# Reading a minibinder's interface with a DUF1795 protein

The target is a DUF1795 domain-containing protein from Alphaproteobacteria: MRRVVQWIGLVLLLAGTANAQGWTAFSPEGGRCKIDMPGTPKVETTPLNSPGQTLTMTEARVQAGGATFAMSWIDYPERTALSASSDVMLDKVRDGMAAGNTLRSEKKLTLGRAQGREFTLAQANGTTTAVRLYWARNRLYQLGVTGRAGVESQPETRHFFESFALVRS

The starting binder, a 77-residue minibinder, is: DDDDDDEEDFWGKLLKLALLFFVYFFILADDGSDDDEIEEALEQELEEFIERNPDISDEQADEMDDYAEKFLEVMLD

In silico complex, binder last:
């Protein structure tokens, strides 16, 4: 007569470490930040046509392991950024990003003096994006990891989010 | 030819559009624009965004139109 009792809970590190081979410390010029990217990012700077001024948005993006990792920033006019609290601005950005999606898991963050938000957006088709926003002076940083449902819980998503840091100019 | 089209991330373009809409929304609202002026400006920017991204399919453009409608509904509420 035989009894078999087995406990196995060790697999998660293998997937993360195998994919981590391509992680690169990334500190773009003008970004005043650093972050780990799971590969060499494609970087794009987009001019924004705004009344009375030219603004730009910079995005670094890489696809890895069935997900897309993106970090972007945009500088708002200082007058506009100073006319509202960072909480008001962050809440409006979150709500606008969530338009047409299911908003989940929202919480407030801090990073040094910067305020932030973390939340998850689920599209009707199951595509899911984990988001972090950080507001530093007049700059909005956006971190996003998009993939299938469950991407927000992957170790790679946590690595990406937790590697982000503001650096001094 | 290459397979860069498979690396295009429509979701990434949609997030860019969202950030662009925020820039226009906050600037226009701070300047005292009314809801109709804001709506018109964002719809014009959407058309220009689609023109700048010719690899966006008609179906994807429809999804962006749906997003813009939802965005305006949320922000102008």
């Amino acid at each position: 007569m035989r009894r078999v009792v087995q406990w196995i809970g060790l697999v998660l590190l293998l997937a993360g470490t195998a994919n981590a081979q391509g992680w690169t410390a990334f500190s773009p010029e003008g970004g005043r930040c650093k972050i780990d990217m799971p590969g060499t990012p494609k970087v794009e700077t987009t001019p924004l046509n705004s009344p009375g001024q030219t603004l730009t948005m910079t995005e670094a993006r890489v696809q890895a392991g069935g997900a897309t990792f993106a970090m972007s920033w945009i500088d708002y006019p200082e007058r506009t950024a100073l006319s509202a609290s960072s909480d008001v601005m962050l809440d409006k950005v979150r709500d606008g990003m969530a338009a047409g999606n299911t908003l989940r898991s929202e919480k407030k963050l801090t990073l040094g003096r910067a305020q932030g938000r973390e939340f998850t957006l689920a599209q009707a088709n199951g595509t899911t994006t984990a988001v972090r926003l950080y507001w530093a002076r007049n700059r909005l940083y956006q971190l996003g990891v998009t993939g299938r449902a469950g991407v927000e819980s992957q170790p790679e998503t946590r690595h990406f989010f937790e590697s982000f840091a503001l650096v001094r100019s | 030819d290459d397979d860069d089209d498979d690396e295009e991330d429509f979701w990434g373009k949609l997030l860019k559009l969202a950030l662009l809409f925020f820039v226009y929304f906050f600037i226009l609202a701070d300047d005292g624009s009314d809801d109709d002026e804001i709506e018109e400006a964002l719809e014009q920017e959407l058309e220009e965004f689609i023109e700048r991204n010719p690899d966006i399919s008609d179906e994807q453009a429809d999804e962006m139109d749906d997003y813009a409608e939802k965005f305006l509904e949320v922000m102008l509420d």

The binder's first helix lies across target strands bearing Met57, Ile74 and Gln142, while its third meets the target helix around Lys92 and Gly96. All structures and binding effects here are computed, so read them as predictions rather than measurements.

## 1. D6S

Problem: Is D6S predicted to help or harm binding?

Solution: Neither, really. At this first-helix position, neither aspartate nor serine holds a lasting contact with the target, so the charge seems dispensable. The starting design remains the current lead.

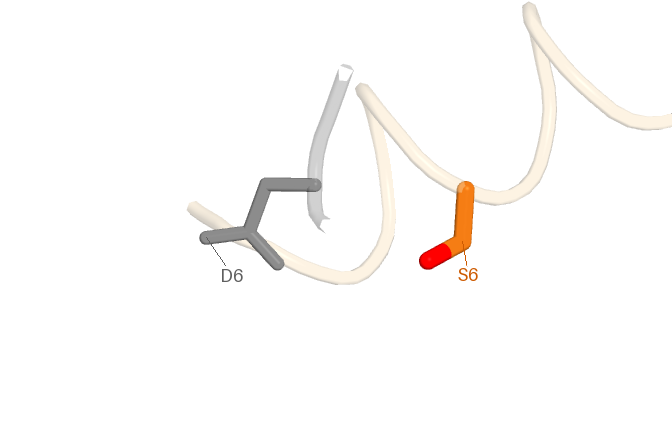
D6S, with the old binder overlaid on the new pose and the old side chain gray, the new orange and target residues blue, though none is near enough to draw. Each close-up shows one of several predicted models, with close polar atoms joined by dashes; the discussion ignores those that don't recur across predictions.

## 2. Y24H+E45K

Problem: Does Y24H+E45K affect modelled binding?

Solution: It doesn't appear to. First-helix Tyr24 rests against the target's Asn49, Ser50 and Pro51 and hydrogen-bonds to the Asn49 backbone, while the smaller histidine only grazes that stretch. Second-helix position 45 brushes the target's Asn49 with either charge. The contacts don't explain why so little is lost, and neither change is kept.

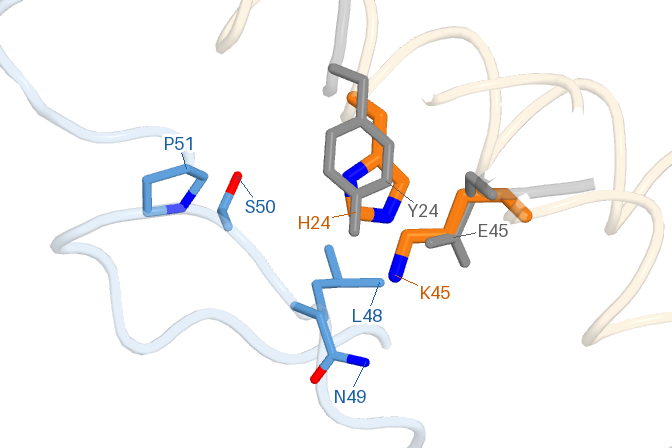
Y24H+E45K beside the target's Leu48, Asn49, Ser50 and Pro51.

## 3. L19I

Problem: How does L19I stack up against the current lead on predicted binding?

Solution: Roughly level. Both isomers reach from the first helix to the target's Met57 and Gln142, so the branch point seems unimportant here. Leu19 stays.

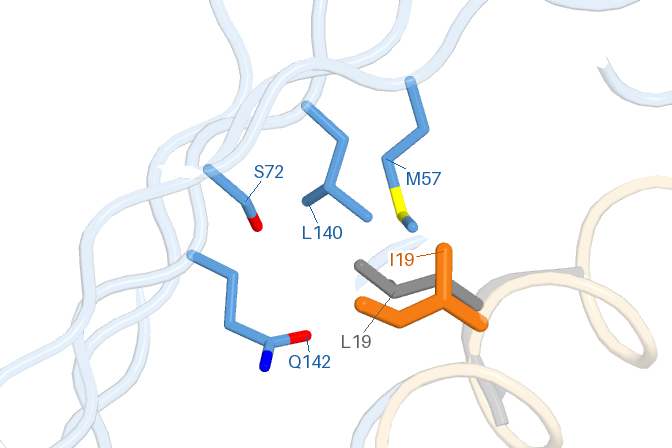
L19I among the target's Met57, Ser72, Leu140 and Gln142.

## 4. E7N+M75L

Problem: Is E7N+M75L expected to bind more strongly, more weakly or the same?

Solution: About the same. In the first helix, Asn7 skims the target's Gln123, Asn125 and Thr127, where glutamate had no firm partner. In the third, Met75's side-chain contact with the target's Lys92 gives way to a backbone hydrogen bond from Leu75. The current lead stands.

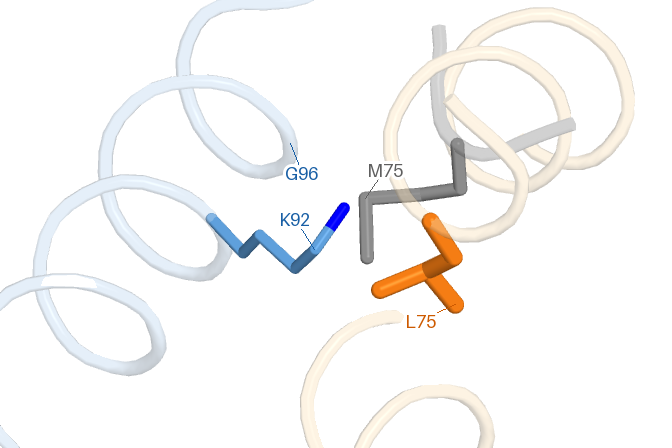
M75L near the target's Lys92 and Gly96.

## 5. E7D

Problem: In the prediction, does E7D help or harm binding?

Solution: Neither. The change shortens an acidic side chain that has no persistent target contact before or after. It is not carried forward.

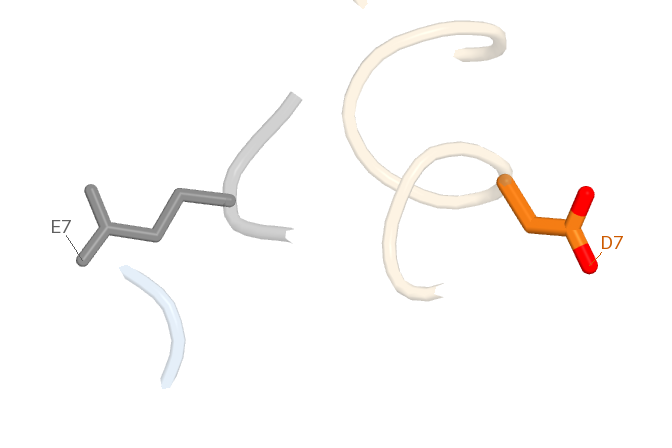
E7D, with the old binder overlaid on the new pose and no target residue within drawing range.

## 6. L14Y+M75W

Problem: Does L14Y+M75W alter computed binding?

Solution: It seems to: binding weakens, and the pair is dropped. First-helix Leu14 grazed the target's Gln123, and Met75 leaned on its Lys92. The variant cannot be placed reliably, so its contacts are unknown. Either large ring might crowd the interface.

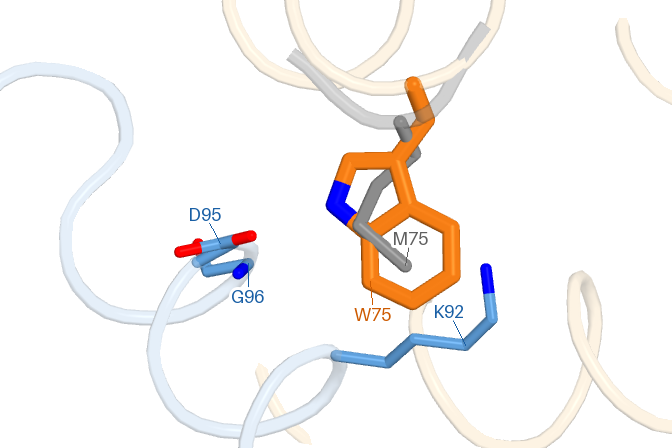
M75W beside the target's Lys92, Asp95 and Gly96.

## 7. A18L+L28I

Problem: Where does A18L+L28I stand against the current lead on modelled binding?

Solution: Behind it, so neither first-helix change is kept. Leu18 only brushes the target's Met97, as alanine did, and Ile28 gives up a faint touch on its Pro51. Binder Tyr24 also leaves Pro51, and binder Tyr67 loses its hydrogen bond to the target's Gly96 backbone. Those losses may outweigh a new bond from binder Lys16 to target Thr46.

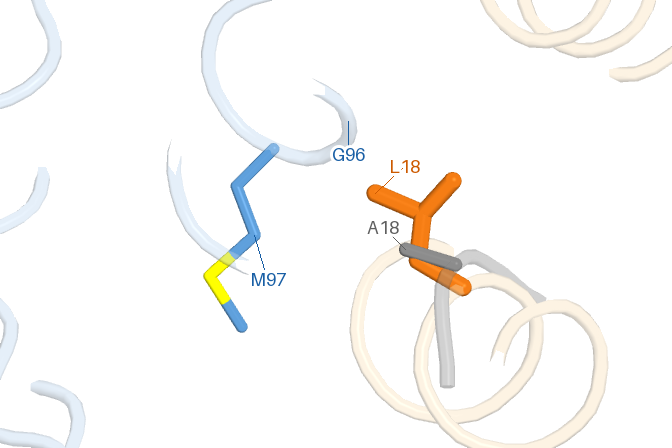
A18L next to the target's Gly96 and Met97.

## 8. V23R+F71L

Problem: Does V23R+F71L make a stronger, weaker or unchanged binder in the prediction?

Solution: A far weaker one, with no trustworthy placement, and it is discarded. First-helix Val23 sat among the target's Leu55, Ile74 and Tyr76, and third-helix Phe71 covered its Gly96. Burying arginine's charge in a greasy patch is a plausible cause, but losing the phenyl ring may also matter.

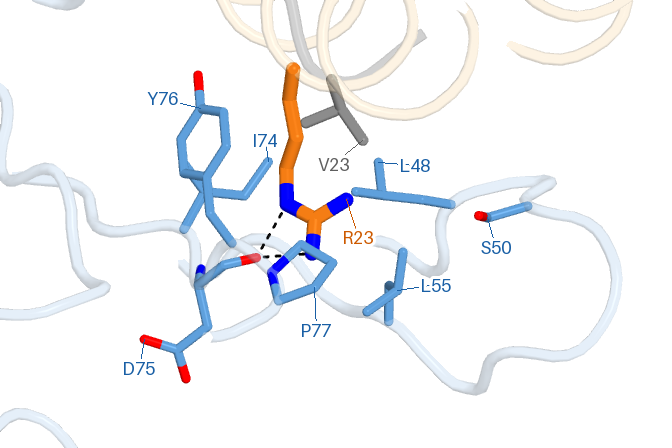
V23R facing the target's Leu48, Leu55, Ile74 and Tyr76.

## 9. K13D+F26I

Problem: Should we expect K13D+F26I to help or harm binding?

Solution: The prediction is that it helps greatly, and this variant becomes the current lead. Both changes lie in the first helix. Lys13 had no settled partner, whereas Asp13 forms a salt bridge with the target's Arg61. Phe26 touched the target's Tyr76, Met89 and Lys92; the smaller Ile26 keeps Tyr76 and trades the others for Leu82. Binder Asp9 also gains a hydrogen bond to target Gln63. Better charge pairing and a snugger fit could both contribute, and this variant cannot separate them.

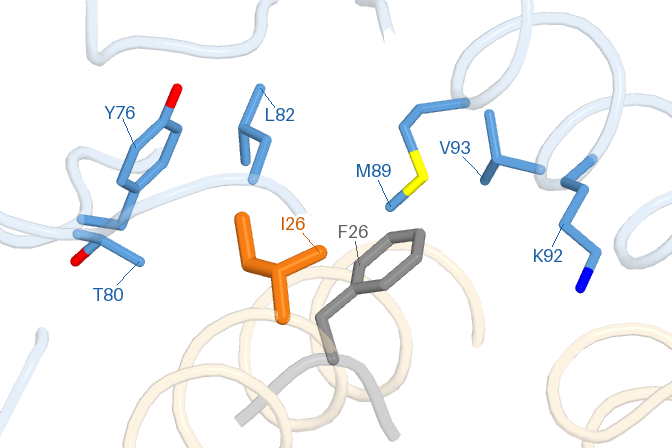
F26I among the target's Tyr76, Leu82, Met89 and Lys92.

## 10. W11Y

Problem: Does W11Y have an effect on predicted binding?

Solution: It seems to: binding improves, making this the current lead. First-helix Trp11 lay against the target's Asn101, Leu121, Gln123 and Thr146, while Tyr11 rests on Gln123 and Thr127. Binder Asp5 and Glu7 gain hydrogen bonds to target Gln63 and Thr127 respectively. The smaller ring may let this end of the helix settle closer to the polar strands.

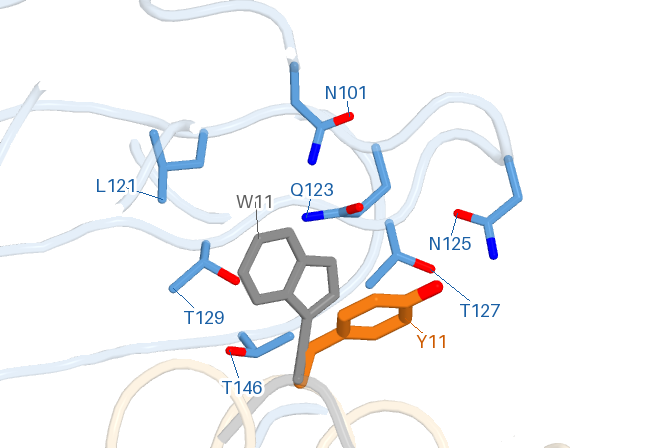
W11Y near the target's Asn101, Leu121, Gln123, Thr127 and Thr146.

## 11. I26W

Problem: How does I26W compare with the current lead on computed binding?

Solution: Far behind it, so Ile26 stays. Tryptophan keeps the target's Tyr76, leaves Leu82, spreads over Thr80, Ala84, Met89 and Lys92, and hydrogen-bonds to Ser83. Yet at the helix's other end, binder Glu7 and Glu8 lose target Thr127 and Thr146. The bulky ring probably shifts the whole helix, so a wider local footprint can be a poor bargain.

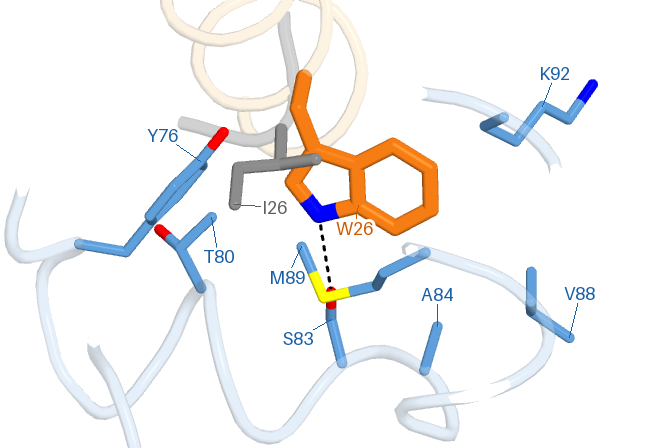
I26W against the target's Tyr76, Thr80, Ser83, Met89 and Lys92.

## 12. D30H

Problem: Which bin does D30H fall into: stronger, weaker or unchanged predicted binding?

Solution: Weaker, and it is set aside. Asp30, late in the first helix, touches the target's Thr80 and Ala81 and hydrogen-bonds to the Ala81 backbone. His30 retains only Thr80, and binder Ile26 loses target Leu82. A looser hold on this loop may explain the decline.

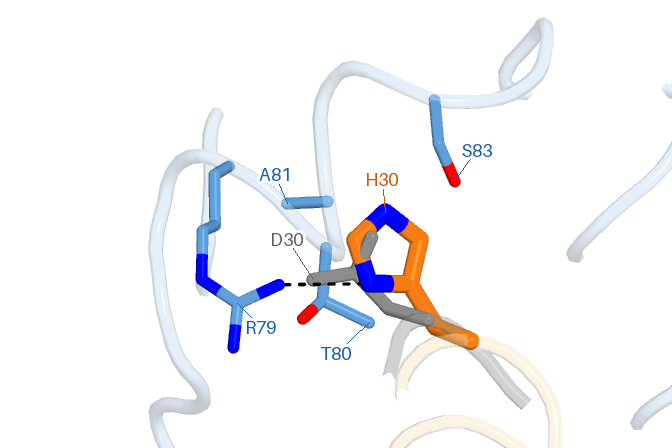
D30H beside the target's Arg79, Thr80, Ala81 and Ser83.

## 13. G12A+L19Q

Problem: Does G12A+L19Q help or harm modelled binding?

Solution: Neither, really. In the first helix, Ala12 meets the target's Thr68, where glycine only skimmed Glu59, Arg61 and Thr146. Gln19 keeps leucine's contacts with the target's Met57, Ile74 and Gln142, loses Leu140 and hydrogen-bonds to Ser72. That bond may offset the cost of burying an amide. The current lead is unchanged.

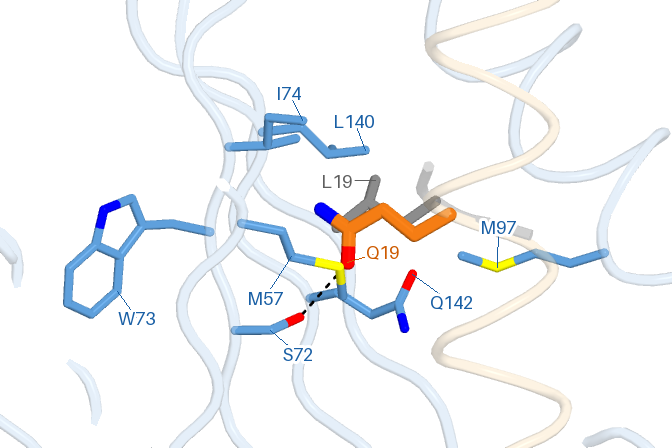
L19Q among the target's Met57, Ser72, Ile74, Leu140 and Gln142.

## 14. I27V+D30H

Problem: Is I27V+D30H expected to affect binding?

Solution: It doesn't appear to, and the pair is not adopted. First-helix Ile27 sits firmly against the target's Leu55, Tyr76 and Pro77, which valine only grazes. This time His30 preserves the bond to the target's Ala81 backbone and also bonds to Arg79. Since D30H alone is predicted to weaken binding, the shorter neighbor may give histidine room to grip the loop.

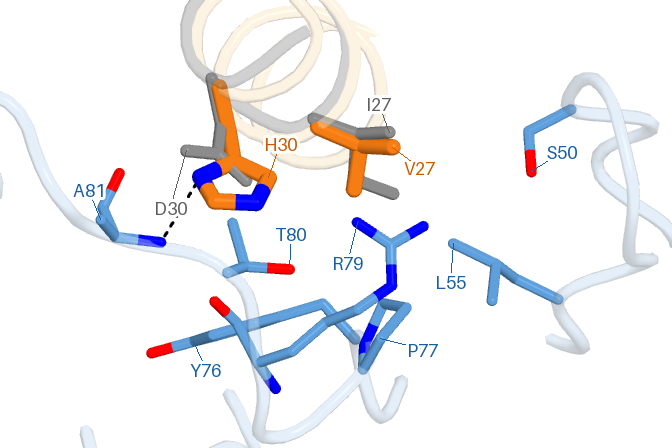
I27V+D30H near the target's Leu55, Tyr76, Pro77, Arg79 and Ala81.

## 15. E8I+L15F

Problem: How does E8I+L15F measure up to the current lead on predicted binding?

Solution: Behind it, so both first-helix changes are dropped. Ile8 keeps glutamate's contact with the target's Thr146 and adds Thr68 and Gly147. Phe15 retains a backbone hydrogen bond to target Gln142 but swaps leucine's contacts with Met97, Val131 and Gln142 for Leu121 and Thr129. Binder Glu7 loses its bond to target Thr127. The ring may fit poorly in leucine's niche, though either change could be responsible.

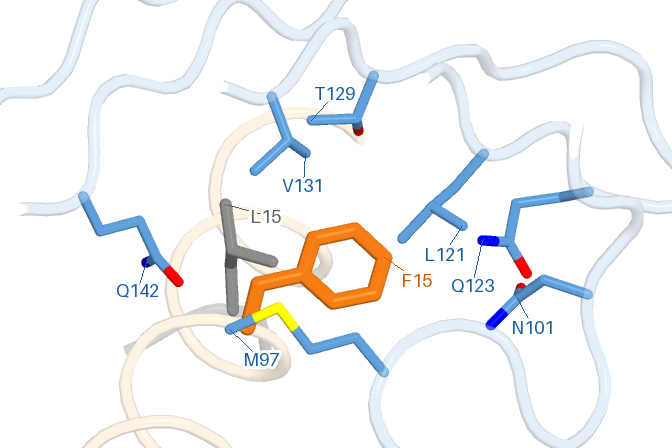
L15F among the target's Met97, Leu121, Thr129, Val131 and Gln142.

## What this target wants

The best design carries W11Y+K13D+F26I and is predicted to bind far better than the start: DDDDDDEEDFYGDLLKLALLFFVYFIILADDGSDDDEIEEALEQELEEFIERNPDISDEQADEMDDYAEKFLEVMLD

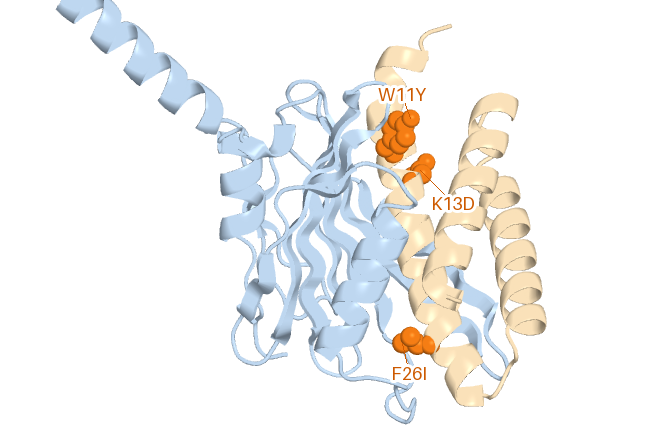
The final complex, with the target pale blue, the binder pale orange and side chains that differ from the start as orange spheres.

The predictions favor a first helix with a nonpolar core: Leu15, Leu19, Phe22, Val23, Ile26 and Ile27 cover the target's strands and the adjoining helix and loop. Position 19 is forgiving, while compact isoleucine does much better than tryptophan at 26, and tyrosine beats tryptophan at 11.

Polar side chains anchor the edges. Binder Asp9 and Asp13 pair with target Arg61, binder Lys16 with target Glu44 and Glu59, and binder Glu7 and Asp30 bond to target Thr127 and the Ala81 backbone respectively. Third-helix Tyr67, Phe71, Val74 and Met75 line the target helix from Lys92 to Met97.

The models argue against tryptophan at 26 and against histidine at 30 on its own. Less certainly, because these changes come in pairs, they discourage a charge at 23 and added bulk at 14, 15, 18 or 75.